# Editing a minibinder against an insect mitochondrial rRNA methyltransferase

A cysteine on a target helix is the most distinctive residue of this site. Together with an isoleucine on a nearby strand, it offers a small hydrophobic surface among loops that carry prolines and charged side chains. The target is mitochondrial rRNA methyltransferase 2 from Neoptera, and the binder is a 74-residue minibinder that meets it with strands and loops.

Target sequence: MLTKPNLRCFSTCRTLFKETPTNLKGRKKSSQEWLTRQLKDPYVEKSRLENYRSRSAFKLIEIDDKFKFLRPGNIIIDCGASPGGWTQVAAQRCNADGKDTNSDIGTVVGIDLIRIHPIPGTILLSPMDFTKVSTQEKIQQCLNGKPVDVLMSDMAPNATGVAVLDHERIIDLVVQALRFALQVSRPGGSFLAKIWNGAQMQNLMNELERFYQTVHIVKPPASRKDSAEIYFYCQGFKGLKARPSQ

Starting binder: MKYEYMFDINATALDGSSVVSMGLFEDKDGKYAVKRLEDDPHNRYLFTVDGKRYFAELDDDGNQISLEELPRKQ

Predicted structure:
């Protein structure tokens, strides 16, 4: 009844193709032989997306180099993904495009209010508002019932210039990301969120410690020293059910 | 004809030179189909869904000619 929602969230540019039969006729044997030769060649390097779209990619790289939470086969949600720097890092490290044929293939779902240009192997829900229930339902459809290994948020509100209000607004976004993480995360999973330093920091940390075994406050070297930007990195999601008696 | 739209995926041209969005569709048996959503000079693409790799051949209009799940490794 509420299992596989009928999703028609995209407008005209992503036309509904469900009534049109696919043409499965075409070249059969010669295509397979040609494909075999192409796949036997070591990976083609011509258009790799190694140039990151944003300096923020290096912030994620530095955090992951320390804590090593982005791994092949991981299922990763990237909230506030535009222009895609974190999405690129996550896709590479989880093997989302399957380029490494010897490792498990991960999944990256990126969400932003701003359209994100295609990134190999990813699912990009943009433009979409993460805080809408309909967006969160779409994310779960993309996951197809699989639990999430990493939920990360680089979301920030439009700054008003009033520090107390801006701090409150970014905290609200982090709390919404956390609530969703609690619903979808695999036990043992990680949560990473950007915040601006402010009065609610200790309260948020206390809440995170209720649900995660370890909470770290991180200022990656790529962050400007004079910015209020910091990150909470949480690991070891405890799950929502009582611990099994196992 | 009984394919339902699921979500968009991002596929790479076989030579690695472009990345395009495709609509992903699924029939009642869980079989996938794809359609390219943007113009691209290539007709052969690689993509991933649900931890598996696929090869798609499309016509010039982005309509599927064939779709094949690739083996993991030899």
């Amino acid at each position: 009844m509420l299992t596989k929602p009928n999703l028609r969230c995209f407008s005209t540019c992503r036309t509904l193709f469900k009534e049109t039969p696919t043409n499965l006729k075409g070249r059969k044997k010669s295509s397979q032989e040609w494909l075999t030769r192409q796949l036997k060649d070591p990976y083609v390097e011509k258009s790799r997306l190694e140039n990151y779209r944003s300096r923020s990619a290096f912030k994620l790289i530095e955090i992951d180099d320390k804590f090593k939470f982005l791994r092949p086969g991981n299922i990763i949600i990237d909230c506030g993904a535009s222009p895609g720097g974190w999405t690129q890092v996550a896709a590479q490290r989880c093997n989302a495009d399957g380029k490494d044929t010897n490792s498990d293939i991960g999944t990256v779902v990126g969400i932003d209010l701003i359209r994100i240009h295609p990134i190999p192997g990813t699912i990009l829900l943009s433009p979409m508002d993460f805080t809408k229930v309909s967006t969160q339902e779409k994310i779960q459809q993309c996951l197809n019932g699989k639990p999430v290994d990493v939920l990360m948020s680089d979301m920030a509100p439009n700054a008003t210039g009033v520090a107390v209000l801006d701090h409150e607004r970014i905290i609200d976004l982090v709390v919404q990301a956390l609530r969703f993480a609690l619903q979808v995360s695999r036990p043992g999973g990680s949560f990473l969120a950007k915040i601006w330093n402010g009065a609610q920091m200790q309260n948020l940390m206390n809440e995170l410690e209720r649900f995660y075994q370890t909470v770290h406050i991180v200022k990656p070297p790529a962050s400007r020293k004079d910015s209020a930007e910091i990150y909470f990195y949480c690991q070891g999601f405890k799950g929502l059910k009582a611990r099994p008696s196992q | 004809m009984k394919y339902e739209y699921m979500f968009d995926i991002n596929a790479t041209a076989l030579d690695g030179s472009s990345v395009v969005s495709m609509g992903l569709f699924e029939d009642k048996d869980g079989k996938y189909a794809v359609k390219r959503l943007e113009d691209d000079p290539h007709n052969r693409y690689l993509f991933t869904v649900d931890g598996k790799r696929y090869f798609a051949e499309l016509d010039d209009d982005g309509n599927q000619i064939s779709l094949e799940e690739l083996p993991r490794k030899q």

Every structure here is computed, and every verdict on binding comes from a prediction rather than a measurement.

At the start, binder Phe7 rests on that hydrophobic pair, target Cys142 and Ile123. Binder Asn10 and Val19 meet the target loop around Pro118, while binder Thr48 and Arg53 lie against target Ile105. Each mutant carries one edit to the baseline, meaning the best design so far, and is compared with it.

## Leucine in place of Asp50

Binder Asp50 sits in a loop and forms a salt bridge with target Lys146. With leucine here, computed binding goes up, and the mutant becomes the baseline.

Leu50 lies against target Leu143, Asn144 and Lys146. The binder shifts, giving up the contacts of its Leu14 with target Trp34 and Leu35, and of its Leu46 with target Leu39. An exposed salt bridge competes with water, so covering this surface with a nonpolar side chain may be worth more.

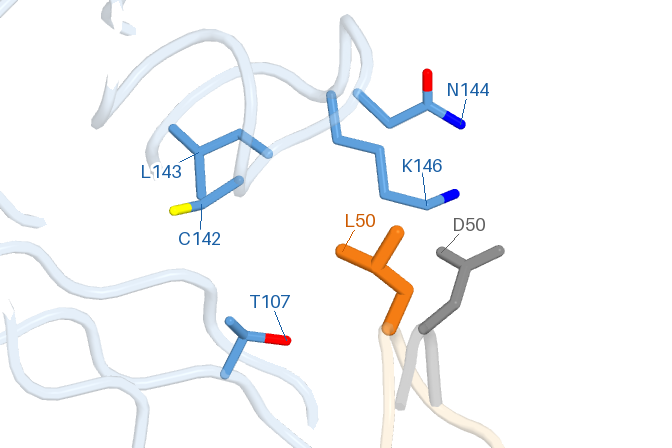
Leucine (orange) in place of binder Asp50 (gray), with target residues including Leu143, Asn144 and Lys146 in blue. In every panel, a dashed line is a polar contact in that particular model; the text counts only contacts that most of the models share.

## Threonine in place of Ser21

Ser21, on the binder's second strand, only grazes target Pro118, and threonine adds a methyl group to it. The modelled interface deteriorates sharply, so serine stays.

Thr21 grazes the same proline, but the binder moves and its Asn10 loses a hydrogen bond to target Thr122. That loss may contribute, though the local contacts do not explain so large a drop.

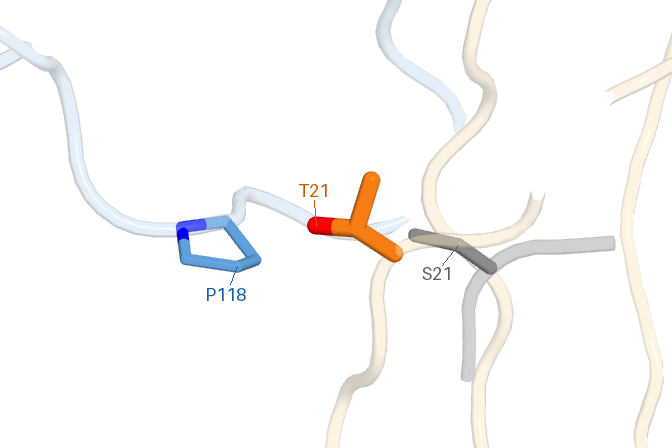
Threonine in place of binder Ser21, beside target Pro118.

## Tyrosine in place of Phe25

Binder Phe25, also on the second strand, touches target Phe17 in the starting design but has no steady partner in the baseline. Tyrosine leaves computed binding about level and is not kept. The pose changes, yet Tyr25 finds no lasting contact either, so its hydroxyl probably has little to act on.

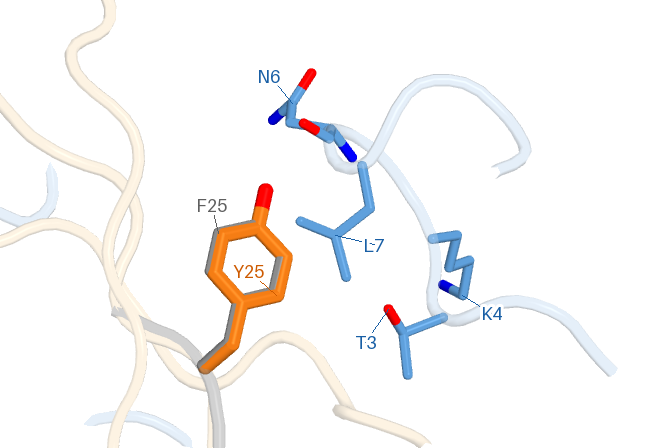
Tyrosine in place of binder Phe25, with the old binder overlaid on the new pose and target Thr3, Lys4, Asn6 and Leu7 drawn.

## Asparagine in place of Ile9

Ile9, on the binder's first strand, makes only light contact with target Thr122 and Ile123. The asparagine mutant is far less likely to bind, by the model, and is dropped.

It cannot be placed reliably on the target, so there are no new contacts to read. Isoleucine favors strands much more than asparagine does, and may help hold binder Phe7 and Asn10 in position.

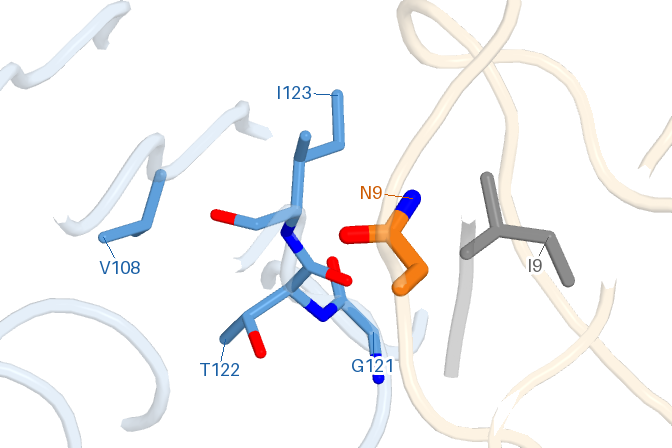
Asparagine in place of binder Ile9, overlaid on the earlier pose near target Gly121, Thr122 and Ile123.

## Tyrosine in place of Glu38

Glu38 lies in a binder loop and brushes target Pro118. With tyrosine, the design is expected to bind about as well as before, and glutamate remains. Tyr38 has no steady contact in the shifted pose, which suggests that the ring finds no useful surface to cover.

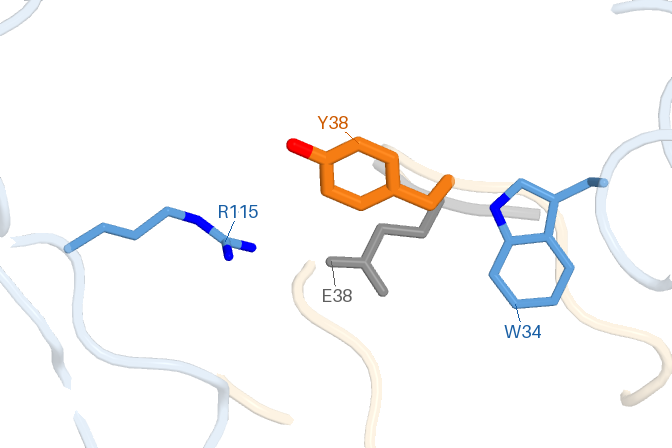
Tyrosine in place of binder Glu38, with the old binder overlaid on the new pose and target Trp34 and Arg115 drawn.

## Proline in place of Lys52

Lys52, on the binder's fifth strand, just reaches target Ile105. Computed binding goes down with proline, and the baseline stands.

Pro52 has no stable contact, although the binder moves enough for its Leu50 to meet target Thr107. Proline lacks a backbone NH and restricts the chain's angles, so it may distort the strand at a cost the extra contact cannot repay.

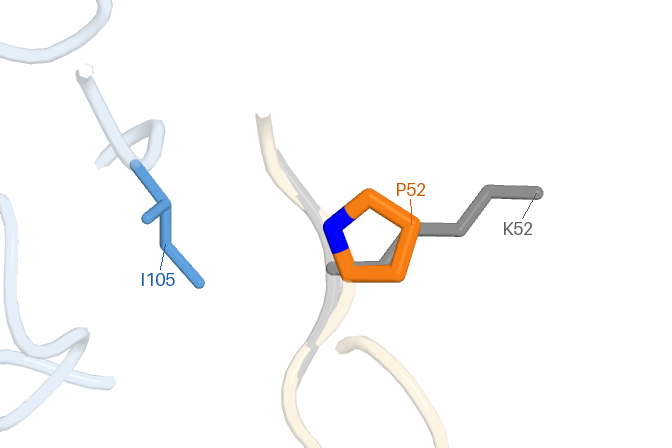
Proline in place of binder Lys52, near target Ile105.

## Serine in place of Arg53

The next binder residue, Arg53, lies against target Ile105. Shortening it to serine gives what is expected to be a much weaker binder, so arginine stays.

No trustworthy pose emerges. Arginine offers a long stretch of carbon atoms as well as a charge, and serine is probably too short to cover the isoleucine in the same way.

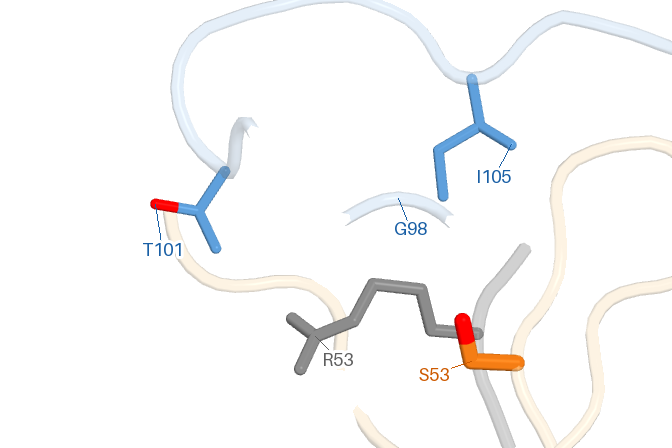
Serine in place of binder Arg53, with target Gly98, Thr101 and Ile105.

## Glutamine in place of Arg72

Near the binder's C terminus, Arg72 forms a salt bridge with target Asp104. The modelled interface is about as good with neutral glutamine, and the edit is not carried forward.

In the altered pose, Gln72 only skims target Thr101 and Ile105. The bridge seems to contribute little, as is common for charge pairs at a flexible chain end.

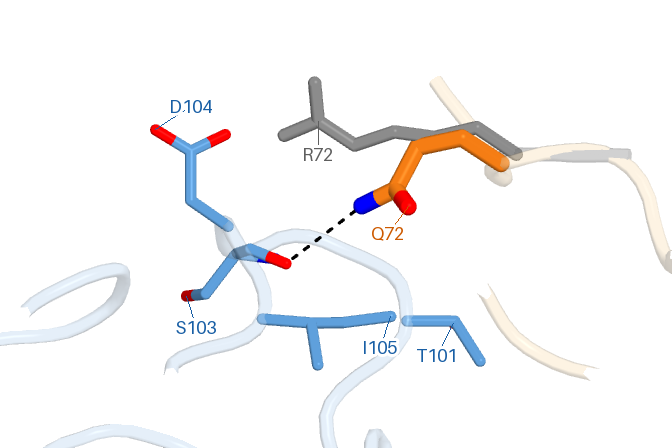
Glutamine in place of binder Arg72, with the old binder overlaid on the new pose near target Thr101, Asp104 and Ile105.

## Alanine in place of Val19

Val19, on the binder's second strand, spans target Pro118 and Pro120. The alanine mutant is less likely to bind, by the model, and valine is retained.

Ala19 reaches only target Pro120, and as the binder shifts, its Asn10 loses a hydrogen bond to target Thr122. Proline rings offer nonpolar surface, and valine's two methyl groups appear better suited to covering both.

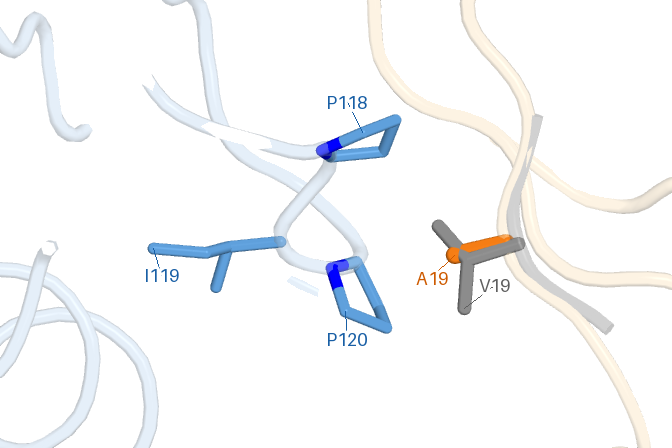
Alanine in place of binder Val19, with target Pro118, Ile119 and Pro120.

## Isoleucine in place of Phe7

Phe7, on the binder's first strand, rests on target Ile123 and Cys142. Computed binding goes down steeply with isoleucine, and the edit is discarded.

The mutant has no dependable placement on the target. Both side chains are hydrophobic, so the likely difference is shape: the flat ring reaches farther than a short, branched chain.

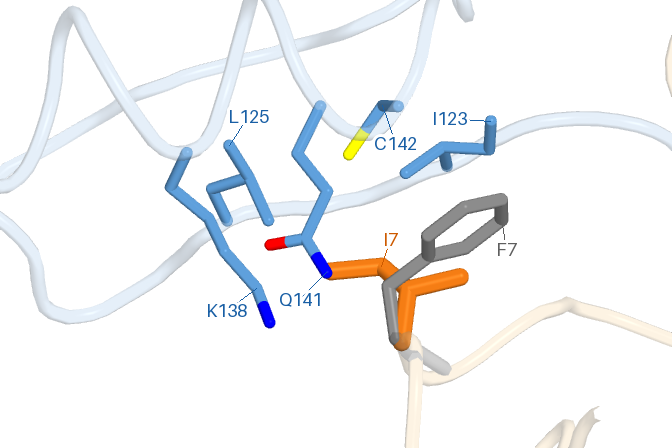
Isoleucine in place of binder Phe7, overlaid on the earlier pose among target Ile123, Lys138, Gln141 and Cys142.

## Arginine in place of Val49

Val49, on the binder's fourth strand, has no steady contact with the target. With arginine, the modelled interface improves, and Arg49 joins Leu50 in the baseline.

Arg49 hydrogen-bonds to the backbone of target Cys142. Carbonyls near a helix's C-terminal end often lack partners, which may explain why a long, positive donor suits this spot. The accompanying shift may help too: binder Phe7 gains target Gln141, and binder Asn10 gains contact with target Thr122 and a hydrogen bond to the backbone of target Ile119. Binder Leu50, meanwhile, leaves target Leu143.

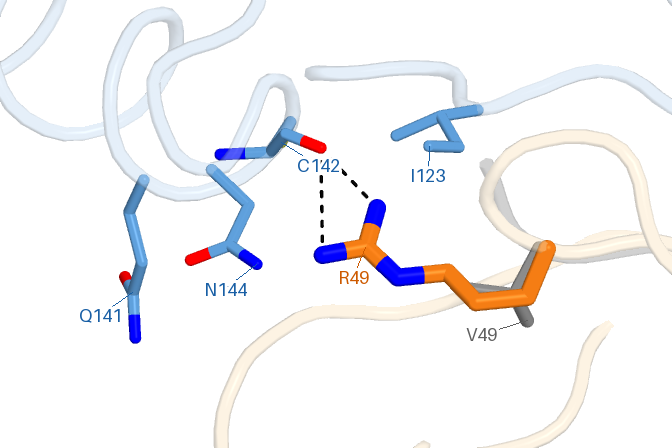
Arginine in place of binder Val49, with the old binder overlaid on the new pose near target Gln141, Cys142 and Asn144.

## Threonine in place of Ser21, with Arg49 present

Binder Ser21 still only grazes target Pro118. On this baseline, threonine leaves computed binding essentially unchanged, and serine is kept.

Thr21 makes the same faint contact, while a shift costs binder Asn10 the two interactions it has just gained with target Ile119 and Thr122. The same edit is very damaging on the earlier baseline, so its effect depends on context. Perhaps the added hold from binder Arg49 makes the disturbance tolerable.

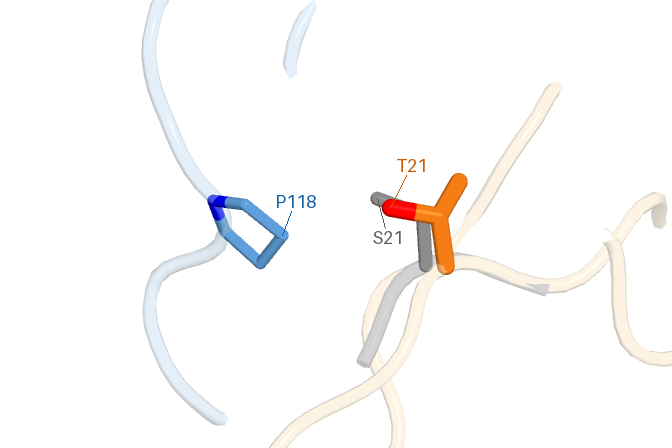
Threonine in place of binder Ser21, with target Pro118 drawn.

## Serine in place of Asn10

Asn10, on the binder's first strand, lies against target Pro118 and Thr122. It hydrogen-bonds to the backbones of target Ile119 and Thr122 and to the threonine's side chain, and also pairs with that threonine backbone to backbone. The serine mutant is expected to be a stronger binder and becomes the baseline.

Ser10 keeps all those hydrogen bonds and the proline contact, losing only the packing against target Thr122. As the pose adjusts, binder Arg49 settles against target Cys142 and adds a bond to the backbone of target Gln141. A shorter polar side chain may satisfy the same partners while letting the binder seat better against the helix.

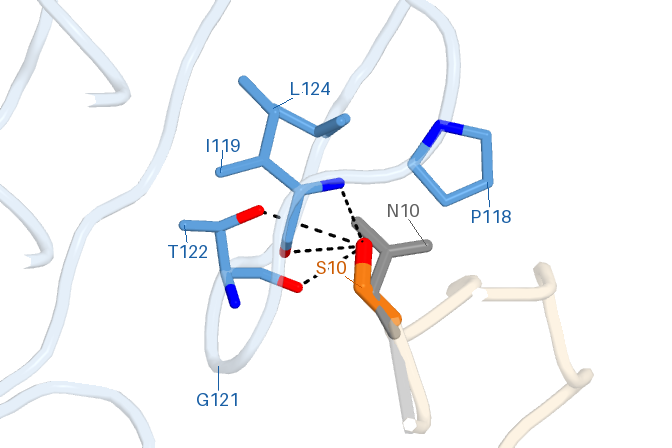
Serine in place of binder Asn10, with target Pro118, Ile119, Gly121 and Thr122.

## Leucine in place of Glu38

Binder Glu38 now brushes both Arg115 and Pro118 of the target. Leucine makes the design far less likely to bind, by the model, and is rejected.

No reliable pose is found, and such faint contacts do not explain the loss. Attraction to target Arg115 might matter on this baseline, but tyrosine also removes the charge and is tolerated on an earlier one, so a need for glutamate is not established.

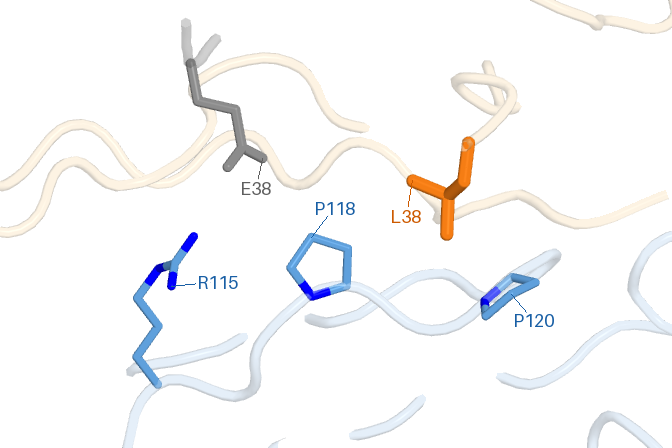
Leucine in place of binder Glu38, overlaid on the earlier pose near target Arg115, Pro118 and Pro120.

## Leucine in place of Met6

Met6, on the binder's first strand, hydrogen-bonds through its backbone to target Lys138. Computed binding holds roughly steady with leucine, and methionine stays. Leu6 makes the same bond despite a shift in pose, presumably because a backbone interaction depends little on which of these side chains is attached.

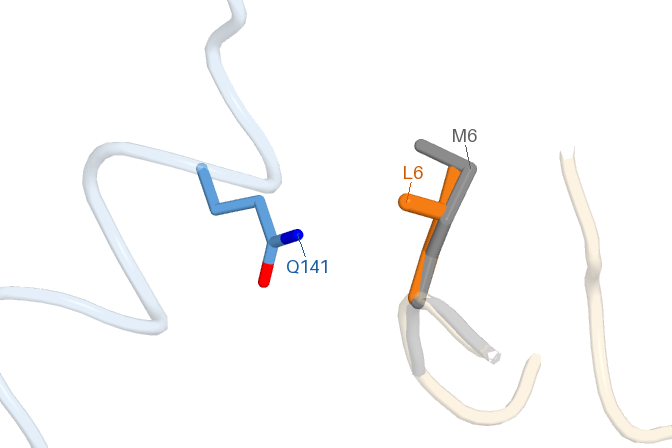
Leucine in place of binder Met6, with the old binder overlaid on the new pose near target Gln141.

## Histidine in place of Gly51

Gly51, in the loop between the binder's fourth and fifth strands, lightly touches target Ile105. With histidine the modelled interface deteriorates severely, so glycine remains.

The mutant cannot be positioned with confidence. Tight turns often need backbone angles that glycine adopts most easily, and a ring could also crowd the target, but this mutant cannot separate the two explanations.

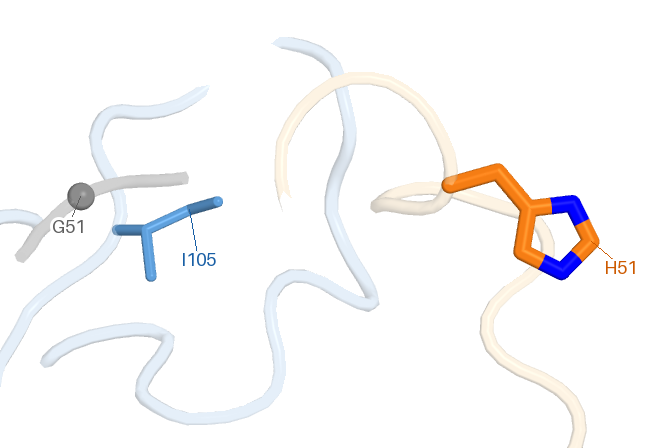
Histidine in place of binder Gly51, overlaid on the earlier pose beside target Ile105.

## Serine in place of Thr48

Thr48, on the binder's fourth strand, hydrogen-bonds to the backbone of target Ala96 and rests against target Asp97 and Ile105. The serine mutant is about as likely to bind, by the model, and is not adopted.

Ser48 keeps the hydrogen bond but loses the packing. Binder Arg53 gains a bond to the backbone of target Asp97, while binder Arg72 loses its bridge to target Asp104. The hydroxyl may be the useful part of this residue, or the gains and losses may simply cancel.

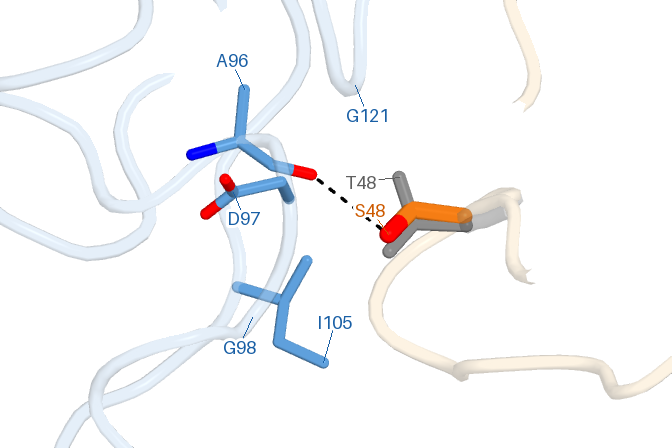
Serine in place of binder Thr48, with target Ala96, Asp97, Gly98 and Ile105.

## Leucine in place of Lys73

Lys73, in the binder's tail, leans on target Thr101. Leucine makes no appreciable difference to computed binding, and lysine stays. The pose moves, but Leu73 meets the same threonine, suggesting that this contact does not need a charge.

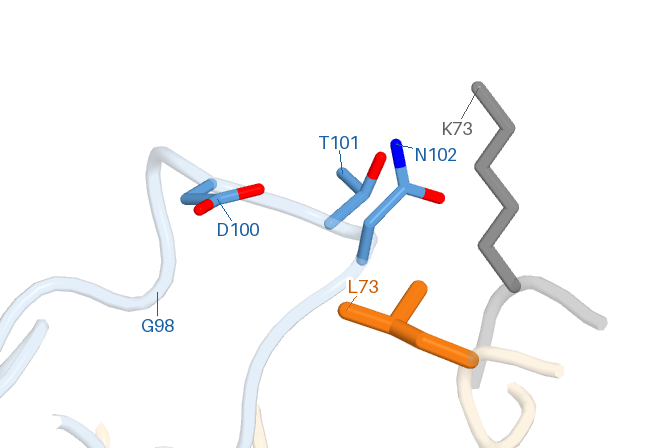
Leucine in place of binder Lys73, near target Asp100, Thr101 and Asn102.

## The resulting design and what the target favors

The best design carries leucine in place of Asp50, arginine in place of Val49 and serine in place of Asn10. It is expected to be a much stronger binder than the starting design, and its interface is predicted with confidence.

Final binder: MKYEYMFDISATALDGSSVVSMGLFEDKDGKYAVKRLEDDPHNRYLFTRLGKRYFAELDDDGNQISLEELPRKQ

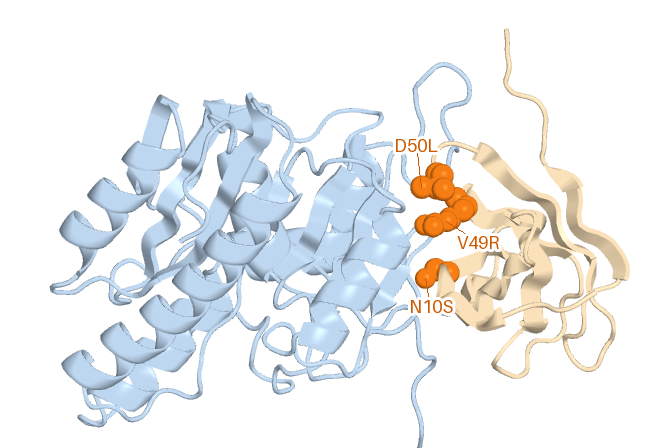
The whole final complex, with the target pale blue, the binder pale orange and the edited side chains Ser10, Arg49 and Leu50 as orange spheres.

Around the target helix, the predictions favor an aromatic ring at binder position 7, where phenylalanine ends up against target Ile123, Lys138, Gln141 and Cys142. They also favor a long hydrogen-bond donor at binder position 49, reaching the helix backbone, and a nonpolar side chain at 50, against target Asn144 and Lys146.

Along the target loop from Pro118 to Thr122, they favor a small hydroxyl side chain at binder position 10 and enough nonpolar bulk at 19 to span both prolines. Near target Ile105, they favor the long arginine at binder position 53 and accept either threonine or serine at 48.

The edits tried at binder positions 6, 25, 72 and 73 make little predicted difference, while results at 21 and 38 range from neutral to very damaging. The predictions argue against shortening binder Val19 or Arg53 and against trading its Phe7 for isoleucine. They also disfavor asparagine at binder position 9, histidine at 51 and proline at 52, where the original residues hardly meet the target but probably maintain the shape that presents their neighbors to it.